# Side-chain swaps in a nanobody against a DUF3277 family protein

The target is a DUF3277 family protein from Colwelliaceae.

Target sequence: MKITTSFGLINIISANIAEIIVNEDVEITLEIVDEYDAVMAQTFPGNYAILVNKINNYRYAFEALLTIASAENQKATAIISYGIESEQQTTDLKTVRRIDNLNMKEFSGLNLGRASAIKWLNEQLTIINSSETVT

Starting nanobody, numbered sequentially and not by an antibody scheme: EVQLVESGGGVVQPGGSLRLSCAASGFTSGDSVMYWYRQAAGIERELIARIRWDDIIYYVDSVKGRFTISRDNSENTMYLQMNSLRAEDTGLYYCAKLEVDPNLTLKDIWGQGTLVTVSS

Predicted complex (target, then binder):
């Protein structure tokens, strides 16, 4: 299932995993983060993980950079990068957010990275869901 | 029909306080993302505070520690308590609701605004 948003496409690839593609030249504002989080909360009733496919160039407003990936139920983020600019963007995010210890891993879109990313996301959800089912 | 109505604006001296209200109808305010914006004459609208359905709150740096956003779900009303007001806080204050538009347009629902004047 594909959900069209103001900033791009949310592609639902399983019961608890979505692929995010942001449109070319978008600036991710706080309002766009709120739109994204609202759509995800309506789509997934429990824990979920995302695959950010950075095929397009886009940027973050500073206040959005501080709040992205903060939703309680977003448990893992895989980033598919296709070049040095997207890798630098991920590095900048991790630097600004280092105290938050985001569960985030980068994969190369040029070398089977999408399949590896999906496998990694499923492993993360399995670990987290197992630890929460003790109760 | 979705509507937002602001109230509580007025004239106040520097250092004074005002409490703005945003009464919602046609939806549940507590299930939404709600915003406060302000607009000074000749300037674009500025986001100043936001409260989400999960109680995550944002303030712009210029109002942190002076303004407090809150809501009363039994009254379906959001509030902005403004303390230590300054001349630069003068402007038209709007509340807004995040609207997810299936036609690819980010389209917030806005109130009419309430005027706040801080005169020295």
């Amino acid at each position: 299932m594909k959900i069209t948003t103001s900033f791009g496409l949310i592609n639902i690839i399983s019961a608890n995993i979505a692929e995010i593609i942001v449109n070319e030249d978008v600036e991710i504002t706080l309002e766009i983060v709120d739109e994204y989080d609202a759509v995800m909360a309506q789509t997934f009733p429990g824990n979920y993980a995302i695959l950010v496919n950075k095929i397009n160039n886009y940027r973050y407003a500073f206040e959005a950079l501080l709040t992205i990936a903060s939703a309680e139920n977003q448990k893992a983020t895989a980033i598919i990068s296709y070049g040095i600019e997207s890798e630098q963007q991920t590095t900048d995010l991790k630097t600004v957010r280092r105290i938050d210890n985001l569960n985030m891993k980068e994969f190369s879109g040029l070398n089977l990275g999408r399949a590896s990313a999906i496998k990694w996301l499923n492993e993360q959800l399995t670990i987290i869901n197992s630890s929460e089912t003790v109760t | 029909e979705v509507q937002l109505v602001e109230s509580g604006g007025g004239v106040v001296q520097p250092g004074g306080s005002l409490r703005l209200s945003c009464a919602a109808s046609g939806f549940t305010s507590g299930d939404s993302v709600m915003y406060w914006y302000r607009q000074a004459a000749g300037i674009e609208r500025e986001l100043i505070a936001r409260i989400r359905w999960d109680d995550i709150i944002y303030y712009v740096d210029s109002v942190k520690g002076r303004f407090t956003i809150s809501r009363d779900n039994s009254e379906n009303t959001m509030y902005l308590q403004m303390n230590s007001l300054r001349a630069e806080d003068t402007g038209l204050y709007y509340c807004a609701k995040l609207e997810v538009d299936p036609n690819l347009t980010l389209k917030d629902i806005w109130g009419q605004g309430t005027l706040v004047t801080v005169s020295s």

All structures and outcomes here are computed rather than measured, and real binding may differ.

## R to F at position 52, L to N at position 104

What happens when an arginine in the binder's CDR2 loop turns aromatic and a CDR3 leucine turns polar? The mutant is predicted to bind more weakly than the start.

R52 originally forms salt bridges with the target's D34 and D37, a helical turn apart, while L104 rests against target T4. Phenylalanine cannot pair with those acids, which is a plausible cause, but the mutant has no reliable pose and either swap could be responsible. The start remains the running best.

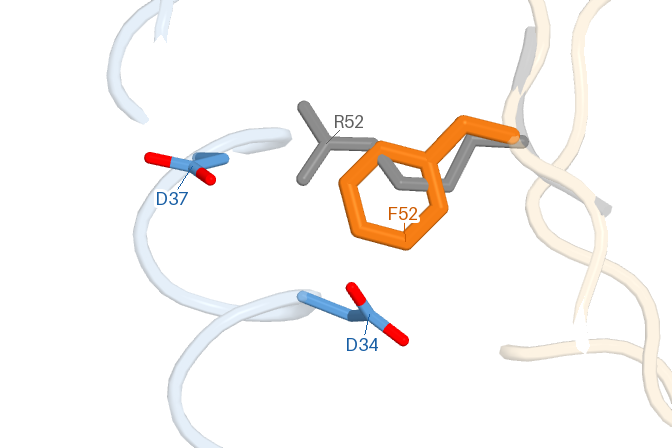
R to F at position 52, overlaid on the earlier pose, with the old side chain gray, the new one orange and target D34 and D37 blue. These views use one predicted model apiece and draw its polar contacts as dashes; the text follows the consensus of the predictions, so the two can differ.

## R to Y at position 52, V to T at position 100

What if position 52 and CDR3 position 100 each receive a hydroxyl group? The result is a predicted loss, and neither swap is kept.

Tyrosine can donate a hydrogen bond, but it lacks the charge that R52 offers to target D34 and D37. Binder V100 only grazes target E35 and V39. The mutant cannot be placed with confidence, so blaming the missing charge is an inference.

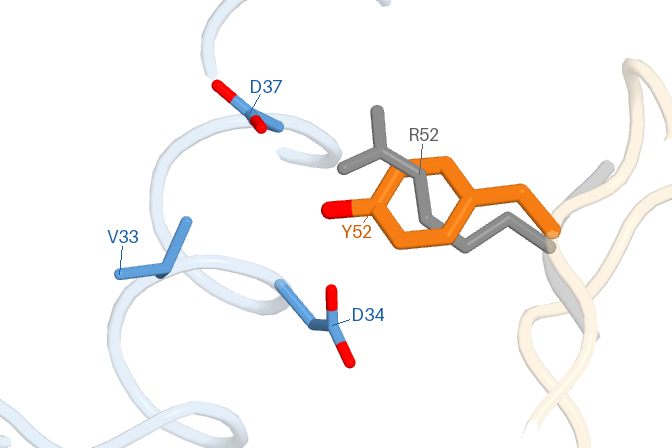
R to Y at position 52, overlaid on the earlier pose beside target V33, D34 and D37.

## L to Q at position 104, L to H at position 106, D to N at position 108

How does CDR3 respond when two leucines become polar and an acid becomes an amide? Predicted affinity increases greatly, and this mutant becomes the running best.

Binder D108 sits close to the target's E31, negative against negative, whereas neutral N108 makes no lasting contact. H106 keeps the leucine's packing against target E31 and E35, reaches S6 and adds a hydrogen bond to E35. Q104 merely brushes target T4 and T5, where leucine packed against T4. Relief of repulsion and the new hydrogen bond are both reasonable explanations, and this mutant cannot separate them.

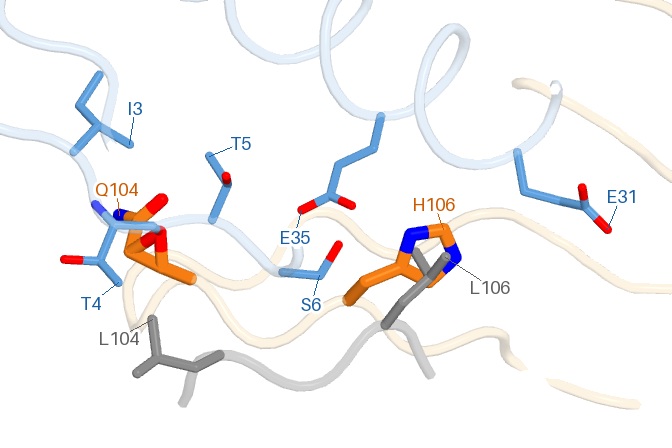
L to H at position 106 and L to Q at position 104, with target I3 through S6, E31 and E35.

## Q to L at position 104

Does it matter if leucine alone returns to position 104? Predicted affinity is about the same, so Q104 stays.

The glutamine's light touch on target T4 and T5 gives way to a leucine with no steady partner. This suggests that the previous gain comes from position 106, position 108 or both.

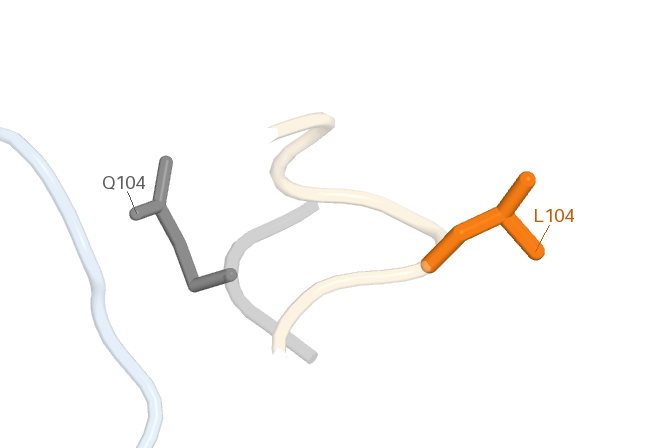
Q to L at position 104, with the old binder overlaid on the new pose.

## V to I at position 33, V to K at position 100

What follows from enlarging a CDR1 valine and putting a positive charge in CDR3? The modelled interface deteriorates sharply, and both swaps are dropped.

In the running best, binder V33 lies against target D34, and V100 skims target A38, V39 and Q42. Isoleucine might crowd the helix, or lysine might suit that uncharged patch poorly. With no dependable pose for the mutant, the contacts cannot decide.

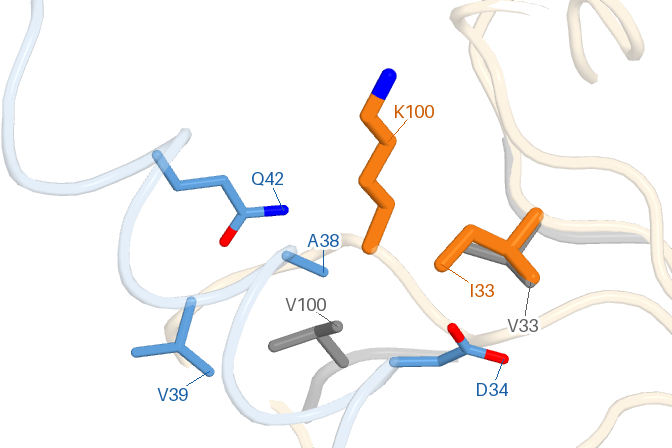
V to K at position 100 and V to I at position 33, overlaid on the earlier pose near target D34, A38, V39 and Q42.

## D to V at position 31, D to S at position 101

Suppose the binder gives up an aspartate in CDR1 and another in CDR3: which way does it go? It is predicted to bind more tightly, and both swaps join the running best.

Neither aspartate has a stable target contact. Now V31 packs against target A38, and S101 lightly touches target Q42. Binder V100 also gains packing on A38, as does R52 on target D34. A valine suits an alanine's small nonpolar surface, and shedding negative charge may help near an acidic helix, though the two swaps cannot be told apart here.

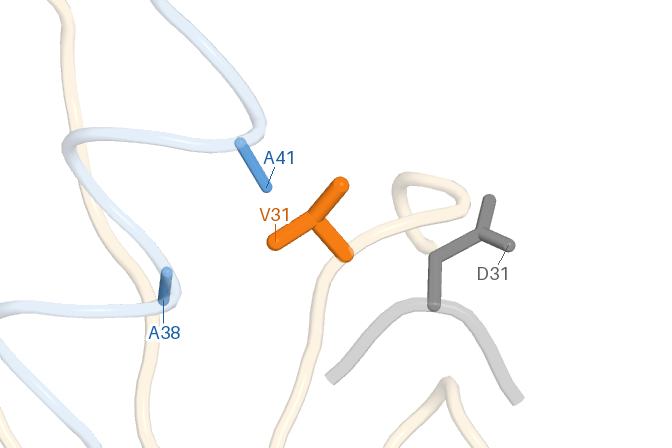
D to V at position 31 near target A38 and A41, with the old binder overlaid on the new pose.

## Y to L at position 58, N to P at position 103

What comes of removing a ring from CDR2 while stiffening CDR3 with proline? The pair is predicted to be harmful and is not carried forward.

Binder Y58 lies against target L30 and E63, while leucine reaches only L30. N103 has no steady contact, but P103 makes a backbone-to-backbone hydrogen bond with target T4, and binder T105 gains packing and a hydrogen bond with target E35. The smaller side chain or the constrained loop may cost more than these additions return, but the contacts alone do not explain the result.

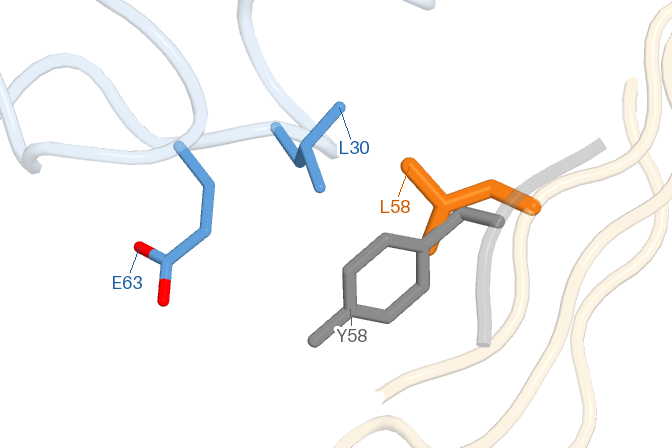
Y to L at position 58, with target L30 and E63.

## H to V at position 106

How does a small, branched side chain fare in place of the CDR3 histidine? The modelled interface improves, and V106 enters the running best.

By this stage H106 packs against target E35 without its earlier hydrogen bond, and valine keeps that packing. The additions appear elsewhere: binder V31 gains packing and a backbone hydrogen bond with target Q42, and Q104 settles against target I3. The smaller residue may let the whole nanobody seat more closely.

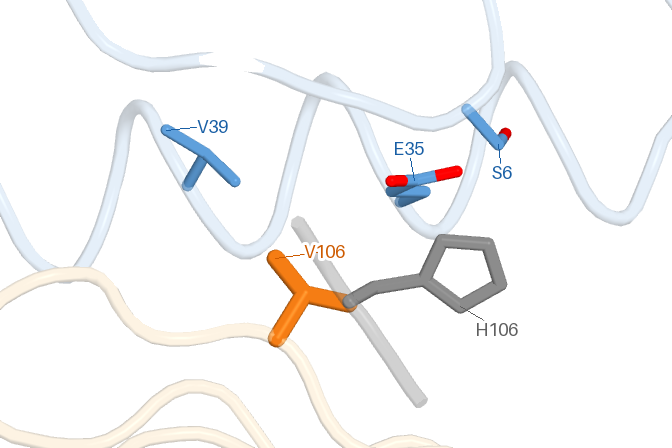
H to V at position 106, with target S6, E35 and V39.

## S to D at position 101

What if the aspartate comes back at position 101? The swap is predicted to be harmless but brings no gain, so S101 stays.

Either residue only just reaches target Q42. This indifference to charge suggests that the swap at position 31 supplies most of the benefit seen when both aspartates are removed.

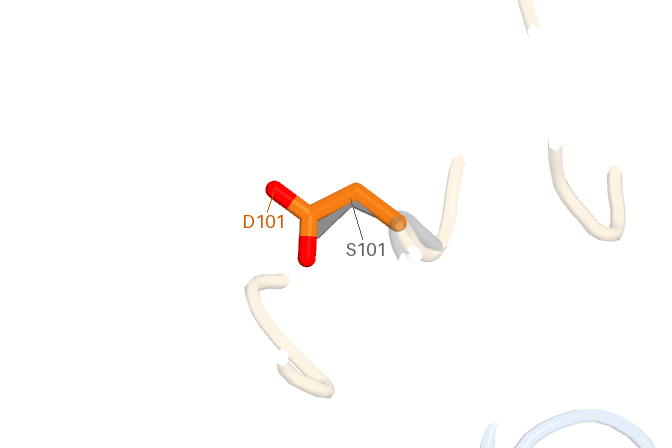
S to D at position 101, with no target residue near enough to draw.

## V to I at position 31, W to H at position 53, P to Y at position 102

Where does one swap in each CDR loop lead? It gives a large predicted loss, leaving the running best unchanged.

Binder W53 spreads across target D37, A38 and A41, whereas the smaller histidine holds no steady contact. I31 retains target A41 but loses the valine's hold on A38 and Q42. P102 only grazes Q42, and in the mutant both Y102 and S101 form backbone hydrogen bonds to it. Meanwhile, binder R52 loses packing on target D34 and D37, and L98 on target E35. Lost packing along the helix probably outweighs the new bonds, though no single swap can be blamed.

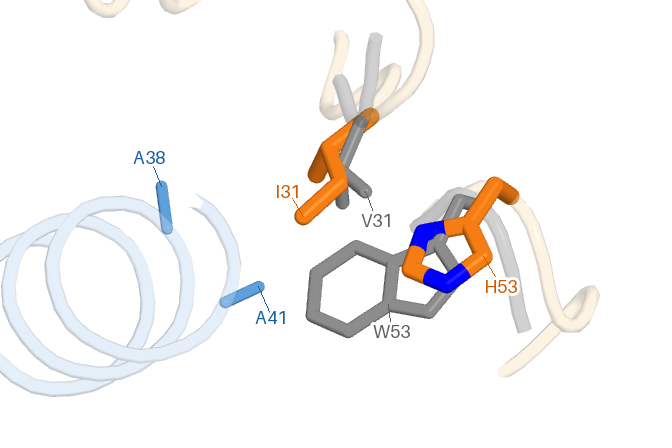
V to I at position 31 and W to H at position 53 near target A38 and A41, with the old binder overlaid on the new pose.

## Y to M at position 35, R to F at position 52

What happens with nonpolar side chains at these CDR1 and CDR2 positions? Predicted affinity decreases steeply, and the mutant is set aside.

Binder Y35 packs against target E31 and D34 and hydrogen bonds to D34, while R52 pairs with target D34 and D37. Methionine and phenylalanine offer neither hydroxyl nor charge. No trustworthy pose emerges, but burying D34 with fewer polar partners would be expected to be costly.

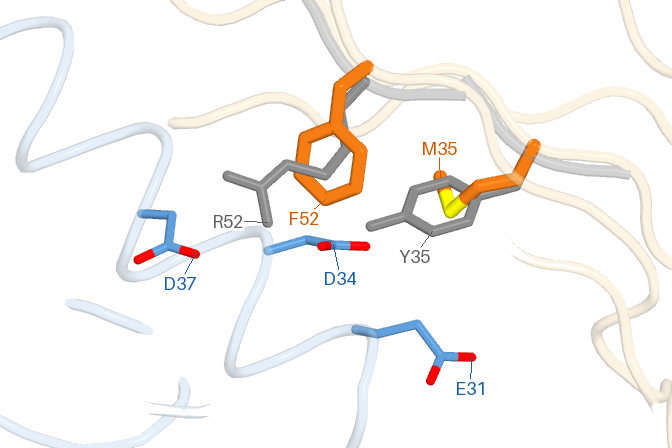
R to F at position 52 and Y to M at position 35, overlaid on the earlier pose with target E31, D34 and D37.

## Y to W at position 58, S to I at position 101

Does extra bulk at these two positions change anything? The mutant is predicted to bind about as tightly as the running best, which stands.

Binder Y58 now touches only target L30, and tryptophan adds E63. Isoleucine gives up the serine's faint contact with target Q42. Unless the effects cancel, reaching E63 seems to be worth little.

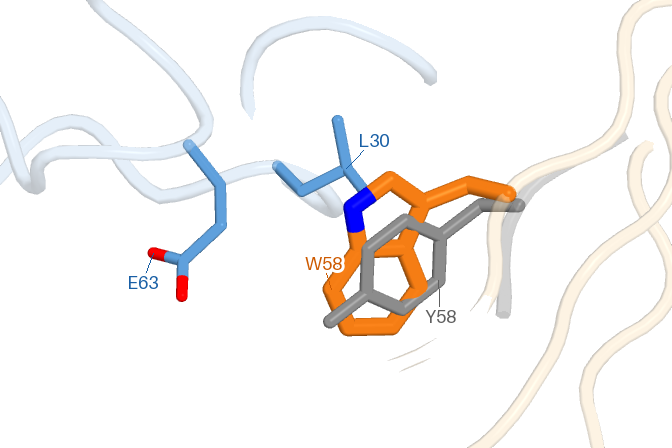
Y to W at position 58, with target L30 and E63.

## W to N at position 53, Y to D at position 58, P to S at position 102

And if small polar residues replace two CDR2 aromatics and a CDR3 proline? This mutant is predicted to bind far more weakly, and none of its swaps is kept.

N53 loses the tryptophan's packing on target D37, A38 and A41. D58 still meets target L30, and S102, like proline, just brushes target Q42. Binder V31 lets go of target A41 and Q42, although S101 gains a backbone hydrogen bond to Q42 and Q104 meets target V39. Losing the broad indole ring is a likely cause, and a new acid facing an acidic target may contribute.

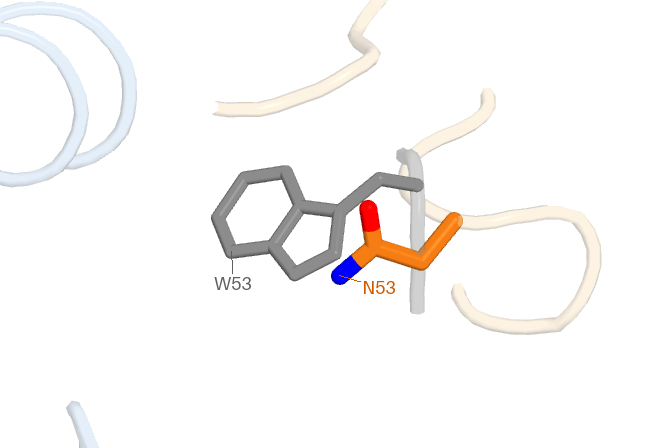
W to N at position 53, with the old binder overlaid on the new pose.

## G to Y at position 30, S to D at position 101

What does a ring in place of a CDR1 glycine do, together with aspartate at position 101? The modelled interface is essentially unchanged, and the running best stays.

Before and after, both positions make only glancing contact with target Q42. They appear to lie at the rim, where there is room for different side chains.

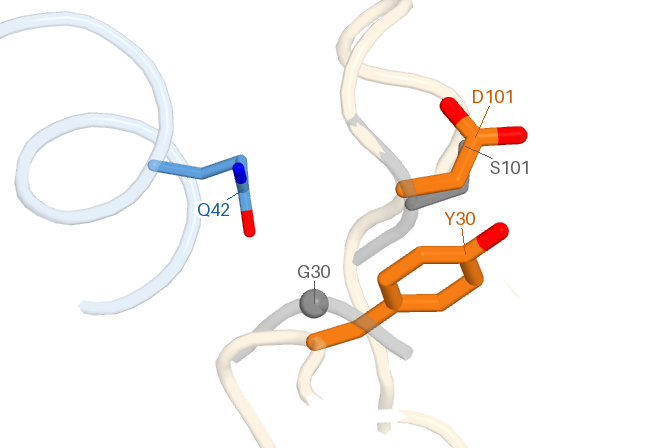
G to Y at position 30 and S to D at position 101, with target Q42.

## R to Y at position 52, Y to W at position 58

How does a more aromatic CDR2 compare? The combination is predicted to be very harmful and is dropped.

In the running best, R52 bridges target D34 and D37, and Y58 rests on target L30. The mutant's placement is too uncertain to describe new contacts. Because W58 is tolerated alongside I101, suspicion falls mainly on losing the arginine.

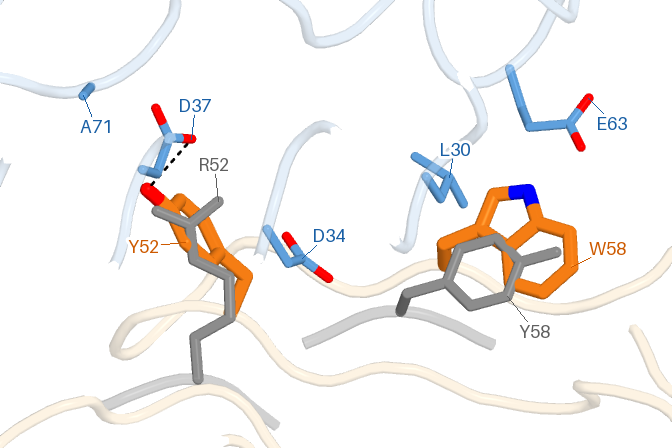
R to Y at position 52 and Y to W at position 58, with target L30, D34, D37, E63 and A71.

## The overall best and what the predictions favor

The best design carries D to V at position 31, D to S at position 101, L to Q at position 104, L to V at position 106 and D to N at position 108. It is predicted to bind far more tightly than the start, with a confidently modelled interface.

Its sequence: EVQLVESGGGVVQPGGSLRLSCAASGFTSGVSVMYWYRQAAGIERELIARIRWDDIIYYVDSVKGRFTISRDNSENTMYLQMNSLRAEDTGLYYCAKLEVSPNQTVKNIWGQGTLVTVSS

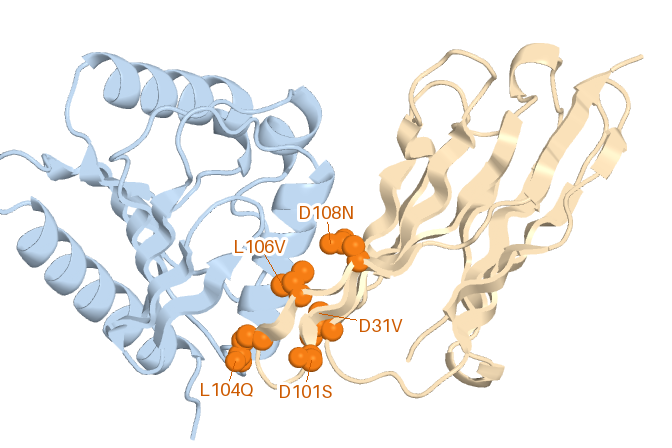
The final complex, with the target pale blue, the binder pale orange and side chains that differ from the start as orange spheres.

The predictions favor a binder that meets the acidic part of the target helix with positive charges and hydrogen bond donors. Binder R50, R52 and Y35 converge on target D34, R52 also pairs with target D37, and the binder's framework Y37 bonds to target E31. Every mutant with an aromatic in place of R52 is a predicted loss, although each carries another swap.

Farther along, at target A38, V39, A41 and Q42, they favor nonpolar packing from a broad W53 and compact V31 and V100. Binder V33 and L98 cover target D34, L98 and V106 cover E35, and an aromatic at position 58 suits L30. Valine is preferred to histidine at position 106, while positions 30, 101 and 104 tolerate some variety.

The models argue against acids at binder positions 31 and 108 and, less cleanly, against shrinking W53, replacing Y35 or enlarging the valines that face the helix. Above all, they favor keeping its acids paired and its nonpolar patch covered, even over gaining hydrogen bonds at the rim.